A lysine projects from a strand of the target, a bacterial T9SS type A sorting domain-containing protein, placing a positive charge beside a hydrophobic surface of valines and a phenylalanine. Variants of a nanobody (VHH) were modeled against this site. All structures and binding effects described here were predicted by computation, and none was measured.

Target sequence: MVDAARPNPFATRTSIRLTLDAAAAVDVGVYDLAGRRLATLHAGPLAIGVHTFDWDGRPDDGGAVRSGVYFVRAGVVGHPATTQKLVMVRGD

Starting nanobody: EVQLVESGGGLVQAGGSLRLSCAASGSTVSTNDMGWYRQAPGKQRVVVASILNDGLIFYSNSVKGRFTISRDNAKNTVYLQMNSLKPEDTAVYYCWLLDTRYRPYWGQGTQVTVSS

Here is the predicted structure of the unmutated complex.
């Protein structure tokens, strides 16, 4: 359902692909290792098909971009959540 | 049952060094991502250093060049060598392990206090 992010590891931005076999209400969020939700990539209904979401490592609250391990979690109503690991490595 | 036990914290003068150890049981350090977070008083727990199962190592900007993460697979232990310590490094340091199902486990923490 959620494909591996590309690129991953990433330095600036990555793309996450979600494939739906039916229309559904979807929540796509990014979390850190401590369980803190850092970003909402999507919330609401999506049609059947392939959906792409970008993330540049910036938390929604405007905090610092940091190297680290993160997780993108897609919650699809009526289905178990799916999770992919993101690895951000700032080159500078 | 995964358990992580940190040790090596203490009180040290600025400019000094400490080595933290994280001994793991119930899981192996070589097959899992591991690392260190720290929590200063009144602040959130934040990343310090990570060593991933594929060997990738990265650090927060505030510790690069001063801290080194390593692991000893024979002892099932991860280390954090902390050099050139500063008062702003004062925190409780937590070891973490991420299993293959992305479930994090945390140690109890070890206090590091750096006096000026």
């Amino acid at each position: 359902m959620v494909d591996a992010a590309r690129p991953n590891p990433f330095a600036t931005r990555t793309s996450i692909r979600l494939t739906l076999d039916a229309a559904a209400a979807v929540d796509v969020g990014v979390y850190d290792l401590a369980g803190r939700r850092l970003a909402t990539l999507h919330a609401g209904p999506l049609a059947i098909g392939v959906h792409t979401f970008d993330w540049d490592g910036r938390p929604d609250d405007g905090g610092a971009v940091r190297s680290g391990v993160y997780f993108v979690r897609a919650g699809v109503v009526g289905h178990p959540a799916t999770t992919q690991k993101l690895v951000m490595v700032r080159g500078d | 049952e995964v358990q992580l036990v940190e040790s090596g914290g203490g009180l040290v003068q600025a400019g000094g060094s400490l080595r933290l150890s994280c001994a793991a049981s119930g899981s192996t350090v070589s097959t899992n991502d591991m690392g260190w977070y720290r929590q200063a008083p009144g602040k959130q727990r934040v990343v310090v250093a990570s060593i991933l199962n594929d060997g990738l190592i990265f650090y927060s900007n505030s510790v690069k060049g001063r801290f080194t993460i390593s692991r000893d697979n024979a002892k099932n232990t991860v280390y954090l060598q902390m050099n050139s310590l500063k008062p702003e490094d004062t925190a409780v340091y937590y070891c973490w392990l991420l299993d293959t199902r992305y479930r994090p486990y945390w140690g109890q923490g070890t206090q590091v206090t750096v006096s000026s």

Numbering is sequential along each chain and follows no antibody scheme. In the starting model, binder Asp33 in CDR1 formed a salt bridge with that lysine, target Lys85. In CDR2, Leu52 rested on target Val87, and Phe58 covered target Ser67, Gly68, Val87 and Val89. In CDR3, Leu98 and Tyr102 met target Phe71. Binder Tyr37, Trp96 and Trp106 gathered around target Leu33, while binder Gln44 hydrogen-bonded to target Arg36. Each mutant was built from and compared with the incumbent, the best design up to that point.

## Mutant 1: positions 58 and 102

Predicted affinity went up when binder Phe58 was swapped to Leu and Tyr102 to His. Both smaller side chains covered less of the target: Leu58 kept Gly68 and Val89, while His102 kept Phe71 and Lys85 but released Thr83 and Gln84. New hydrogen bonds joined the binder's Tyr59 backbone to target Ser67 and binder Asn61 to the backbone of target Gly91, suggesting that the nanobody had settled differently. Neither swap could be credited alone, and both were carried forward.

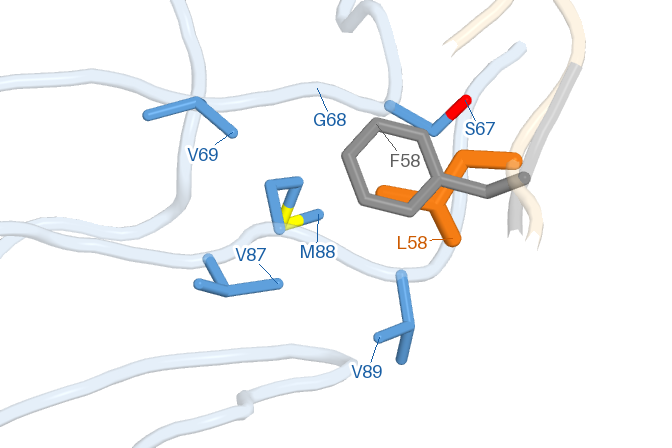
Binder Phe58 to Leu, with the old side chain in gray, the new one in orange, and target residues including Ser67, Gly68 and Val89 in blue. In every panel, a dashed line is a polar contact in that particular model; the text counts only contacts that most of the models share.

## Mutant 2: positions 58 and 98

Incorporating Leu58 to Asn and Leu98 to Pro sharply reduced predicted affinity. The leucines had met target Gly68 and Val89, and target Phe71, respectively, but the mutant could not be placed reliably. A polar amide may suit the valine surface poorly, and proline may have distorted CDR3.

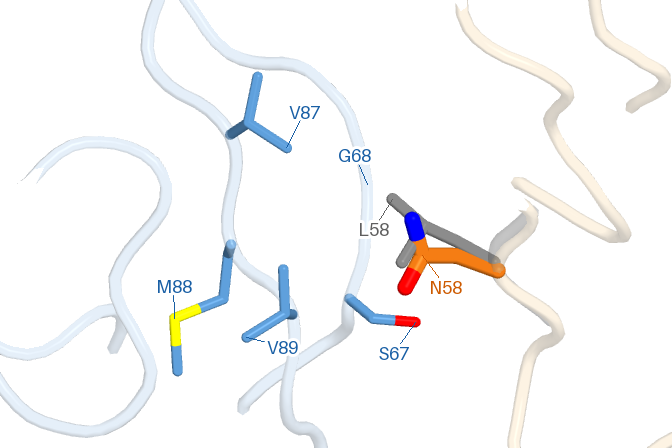
Leu58 to Asn, overlaid on the incumbent's pose near target Gly68, Val87 and Val89.

## Mutant 3: positions 33 and 52

Modeling suggested that Asp33 to Tyr with Leu52 to Arg greatly loosened binding. No dependable binding mode emerged. Tyrosine removed the charge that had paired with target Lys85, and arginine put a positive charge where leucine had met hydrophobic target Val87. Either could have caused the loss.

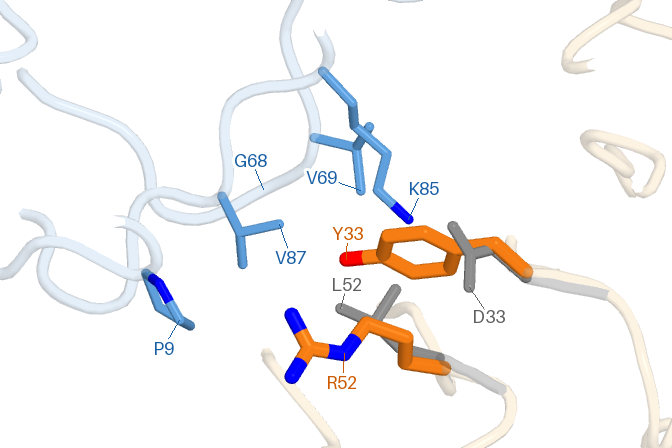
Asp33 to Tyr and Leu52 to Arg, overlaid on the incumbent's pose near target Lys85 and Val87.

## Mutant 4: positions 58 and 59

For Leu58 to Gln with Tyr59 to Ile, predicted affinity fell steeply, and the bound arrangement was uncertain. Glutamine brought a polar group to the position facing target Gly68 and Val89. Tyr59 had bonded to target Ser67 through its backbone, so any effect of isoleucine on that bond was presumably indirect.

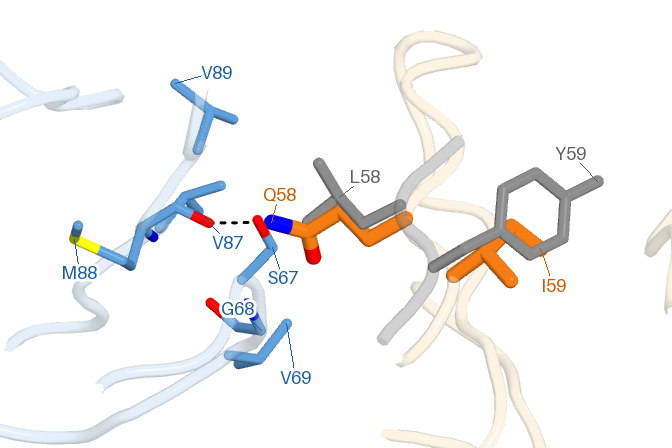
Leu58 to Gln and Tyr59 to Ile beside target Ser67, Gly68 and Val89.

## Mutant 5: positions 56 and 59

Introducing Leu56 to Phe and Tyr59 to His cut computed affinity by a large margin. Leu56 had only grazed target Pro9, Val87 and Val89. Without a trustworthy model of the new complex, the fate of these contacts and of the backbone bond to target Ser67 was unknown, leaving the loss unexplained.

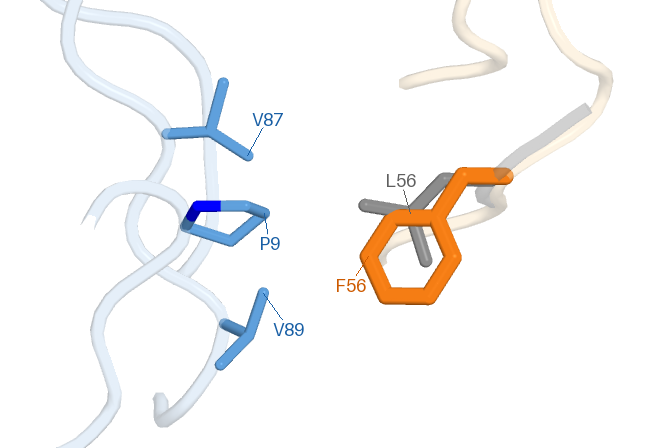
Leu56 to Phe beside target Pro9, Val87 and Val89.

## Mutant 6: positions 33 and 58

With Asp33 to Trp and Leu58 to Met, modeled binding was much looser than the incumbent's. The nanobody had no well-defined position on the target. Methionine kept hydrophobic character opposite target Val89, whereas tryptophan could not form a salt bridge with target Lys85. The missing charge was a plausible cause, though it was not isolated.

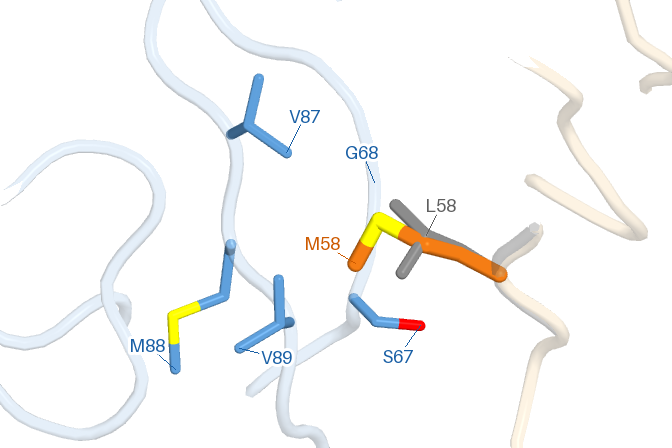
Leu58 to Met, superimposed on the incumbent's pose near target Gly68 and Val89.

## Mutant 7: positions 58 and 98

Expected affinity for Leu58 to Met with Leu98 to Asn dropped sharply, and new contacts could not be assigned. Asparagine offered less nonpolar surface than the leucine that had rested on target Phe71. However, Met58 also appeared in mutant 6 and might have contributed to both losses.

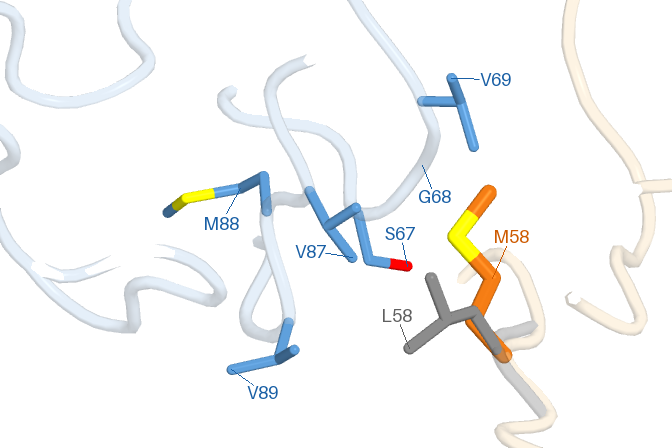
Leu58 to Met, superimposed on the incumbent's pose near target Gly68, Val69 and Val89.

## Mutant 8: positions 56 and 104

Swapping Leu56 to Ile and Pro104 to Phe greatly reduced predicted affinity and left no credible complex. Both original residues were peripheral, with Leu56 skimming target Pro9, Val87 and Val89, and Pro104 brushing target Leu33. Such light contacts did not explain the loss, although replacing proline with a bulky ring might have reshaped CDR3.

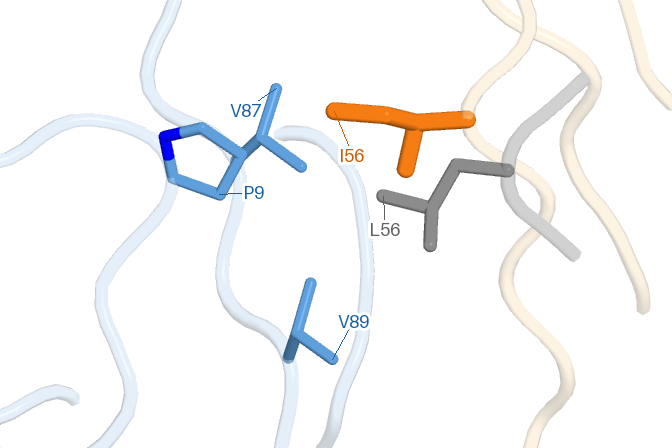
Leu56 to Ile beside target Pro9, Val87 and Val89.

## Mutant 9: positions 56 and 58

The modeled complex suggested that Leu56 to Phe with Leu58 to Ile loosened binding severely. Phe56 now lay against target Val87 and Val89, while Ile58 touched target Ser67 and Gly68 but gave up Val89. The bond from binder Tyr59 to target Ser67 disappeared. The larger ring or the beta-branched isoleucine may have shifted CDR2 enough to break it.

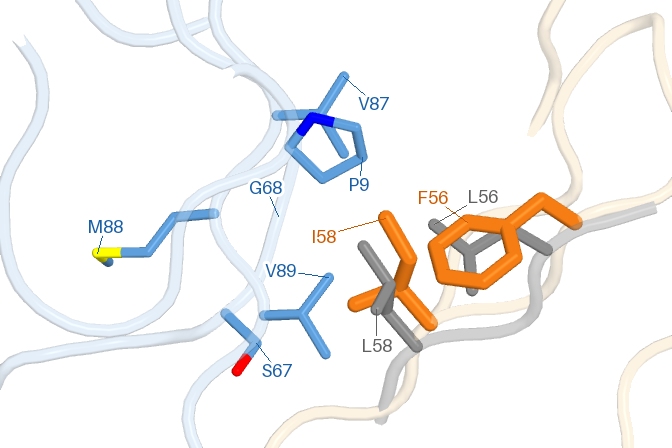
Leu58 to Ile and Leu56 to Phe beside target Ser67, Gly68, Val87 and Val89.

## Mutant 10: positions 52 and 59

Predicted affinity for Leu52 to Tyr with Tyr59 to Trp was far lower, and the binding geometry was unresolved. Both swaps added bulk, one at the contact with target Val87 and the other beside the backbone bond to target Ser67. Crowding around CDR2 was a possible explanation.

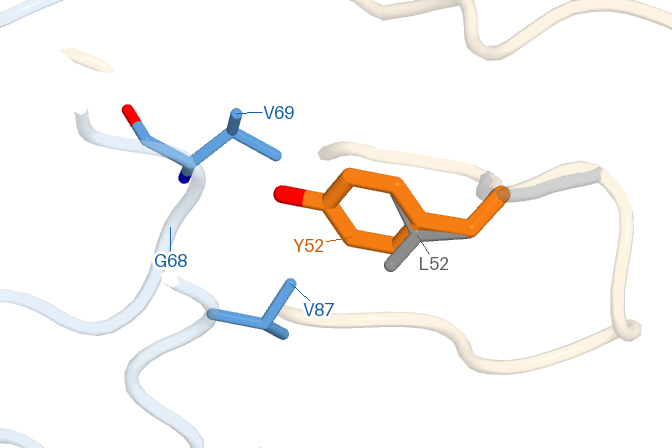
Leu52 to Tyr, overlaid on the incumbent's pose near target Gly68, Val69 and Val87.

## Mutant 11: positions 52 and 102

Incorporating Leu52 to Gly and His102 to Trp strongly reduced computed affinity. No reliable placement was found. Glycine removed the side chain that had covered target Val87, and tryptophan may have been too large for the space histidine had occupied against target Phe71 and Lys85.

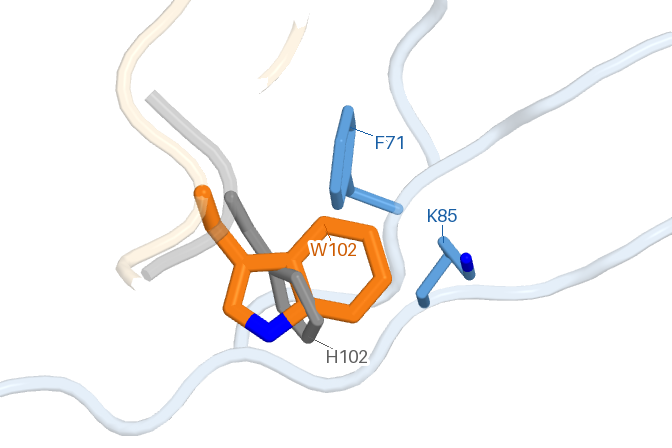
His102 to Trp, overlaid on the incumbent's pose near target Phe71 and Lys85.

## Mutant 12: positions 58 and 104

Modeling indicated that Leu58 to Tyr with Pro104 to Phe made binding much weaker, with the nanobody's orientation in doubt. Tyrosine returned a ring to the position over target Gly68 and Val89. The starting design had accommodated a ring there, so the added hydroxyl or Phe104, shared with mutant 8, may have mattered more than aromatic bulk at 58.

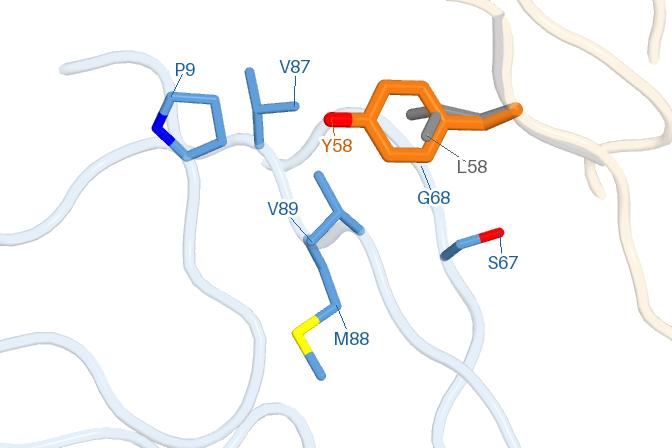
Leu58 to Tyr, superimposed on the incumbent's pose near target Ser67, Gly68 and Val89.

## Mutant 13: positions 56 and 102

Predicted affinity for Leu56 to Tyr with His102 to Phe went down. Tyr56 settled against target Val89, and Phe102 added target Thr83 and Gln84 to the existing contacts with Phe71 and Lys85. Both positions gained contact, so the contacts alone did not account for the decline.

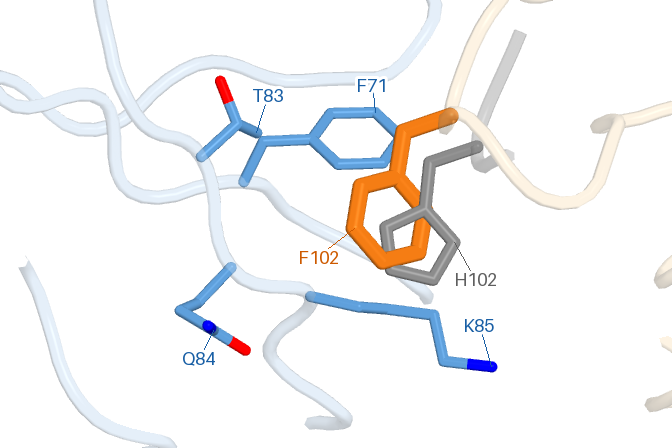
His102 to Phe beside target Phe71, Thr83, Gln84 and Lys85.

## Mutant 14: positions 33 and 98

Introducing Asp33 to Glu and Leu98 to Trp lowered expected affinity drastically, and the interface could not be modeled with confidence. Glutamate retained the negative charge, but its extra length might have misaligned the salt bridge to target Lys85. Alternatively, tryptophan might have crowded target Phe71.

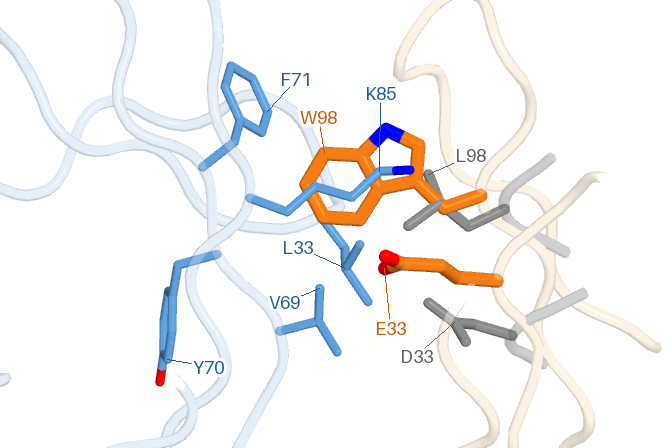
Leu98 to Trp and Asp33 to Glu beside target Leu33, Phe71 and Lys85.

## Mutant 15: positions 59 and 98

With Tyr59 to Phe and Leu98 to Gly, modeled binding loosened greatly, and no convincing arrangement remained. The first swap removed only a hydroxyl from a residue that bonded to target Ser67 through its backbone. The second removed the entire side chain facing target Phe71, making it the likelier, though unproven, cause.

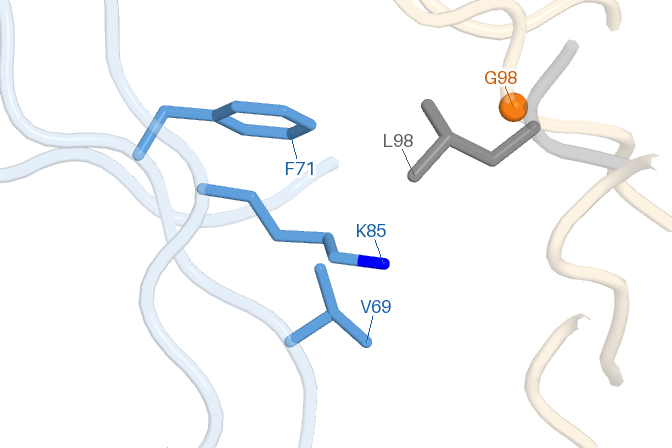
Leu98 to Gly beside target Val69, Phe71 and Lys85.

## Mutant 16: positions 102 and 104

Predicted affinity for His102 to Met with Pro104 to Thr went up. Met102 kept target Phe71 and Lys85 and also reached Thr83 and Gln84, while Thr104 lightly touched target Phe71 as well as Leu33. Tyr102 and Phe102 had reached the same residues as methionine, so any advantage may have come from a flexible chain fitting the strand better than a rigid ring. The two swaps were not separated, and both entered the new incumbent.

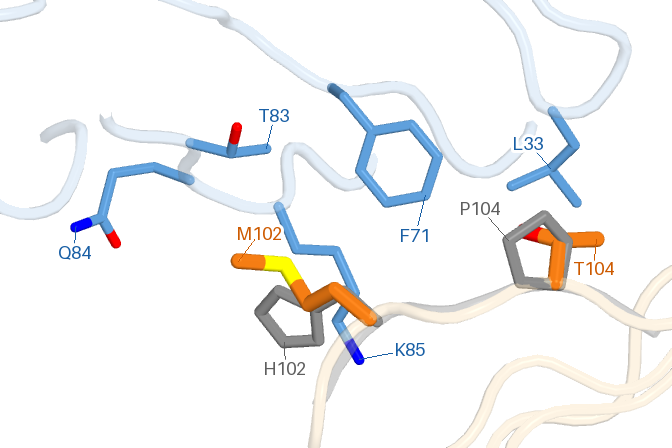
His102 to Met and Pro104 to Thr beside target Leu33, Phe71, Thr83, Gln84 and Lys85.

## Mutant 17: positions 96 and 98

Incorporating Trp96 to Tyr and Leu98 to Gly sharply reduced predicted affinity. Tyr96 still met target Leu33, but Gly98 lost target Phe71 and found no lasting partner. Binder Leu52 gained target Val69, while the hydrogen bonds from binder Tyr37 to the target Leu33 backbone and from binder Tyr59 to target Ser67 were lost. Removing hydrophobic bulk from CDR3 appeared to disturb the wider interface.

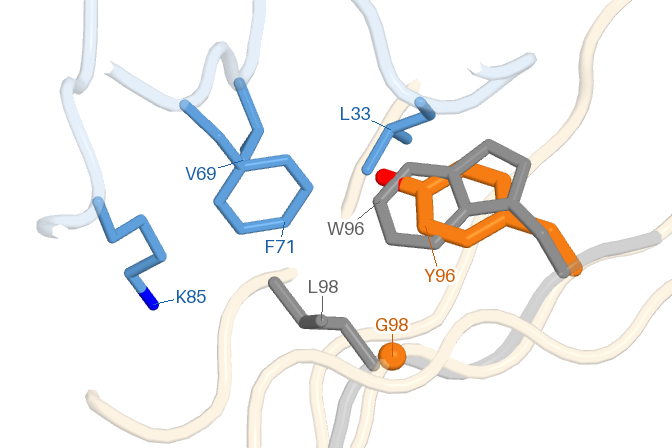
Trp96 to Tyr and Leu98 to Gly beside target Leu33, Val69 and Phe71.

## Mutant 18: positions 56 and 59

The modeled complex suggested that Leu56 to Phe with Tyr59 to Lys loosened binding. Phe56 leaned on target Val89, which leucine had only brushed, and Lys59 preserved the backbone bond to target Ser67. That bond therefore did not require tyrosine, but the contacts offered no clear reason for the decline.

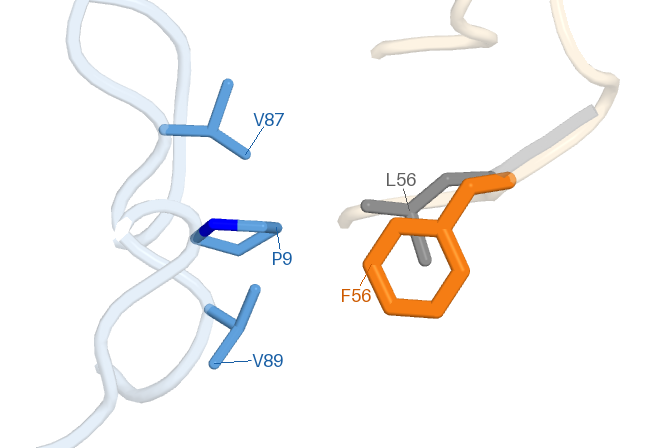
Leu56 to Phe near target Pro9, Val87 and Val89.

## Mutant 19: positions 56 and 102

Computed affinity for Leu56 to Phe with Met102 to Gln fell steeply. Phe56 again met target Val89. Gln102 kept target Phe71 and hydrogen-bonded to Thr83, but lost Gln84 and Lys85. Mutant 18 shared Phe56 and declined less, suggesting that the new bond was a poor exchange for methionine's nonpolar contact.

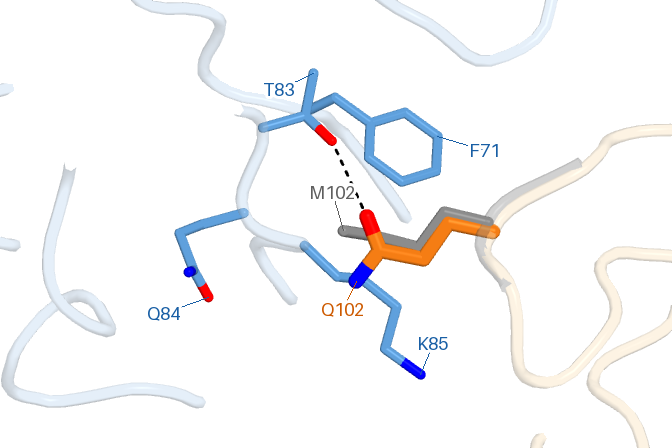
Met102 to Gln beside target Phe71, Thr83, Gln84 and Lys85.

## The resulting design and the target's preferences

Mutant 16 was the best design overall, carrying Phe58 to Leu, Tyr102 to Met (by way of His) and Pro104 to Thr. Its predicted binding was far better than that of the starting nanobody, and its interface was modeled with moderate confidence.

Final sequence: EVQLVESGGGLVQAGGSLRLSCAASGSTVSTNDMGWYRQAPGKQRVVVASILNDGLILYSNSVKGRFTISRDNAKNTVYLQMNSLKPEDTAVYYCWLLDTRMRTYWGQGTQVTVSS

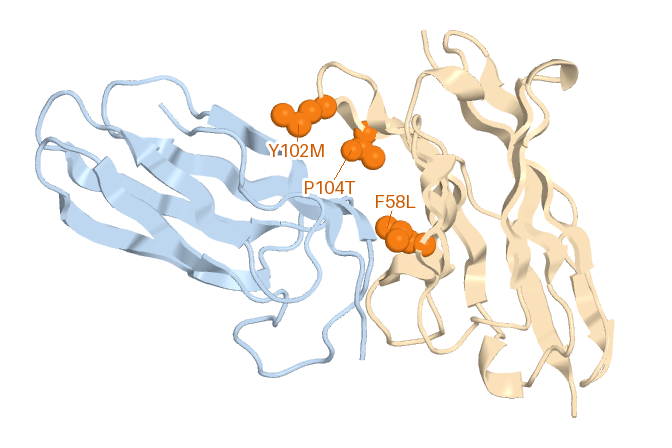
The whole final complex, with the target in pale blue, the binder in pale orange and side chains that differ from the start as orange spheres.

The predictions favored a binder with medium-sized, nonaromatic hydrophobic side chains along the target's strands: Leu52 on target Val87, Leu58 on Gly68 and Val89, Leu98 on Phe71, and Met102 across Phe71 and Thr83 to Lys85. Binder Asp33 supplied a short acidic partner for target Lys85, and the aromatic Tyr37, Trp96 and Trp106 surrounded target Leu33. Hydrogen bonds linked binder Tyr37 to the target Leu33 backbone, the binder Tyr59 backbone to target Ser67, and binder Asn61 to the backbone of target Gly91 and Asp92. Framework Gln44 and Val47 rested on target Arg36 and Arg66, respectively.

Because swaps always came in pairs, preferences at single positions remained inferences. Within that limit, the predictions favored keeping binder Asp33, Leu56 and Tyr59. They disfavored replacing the leucines at 52, 58 and 98, whether with polar residues, glycine or large rings. They also went against glutamine at 102, phenylalanine at 104 and aromatic side chains at 56, even where a ring added contact with the target.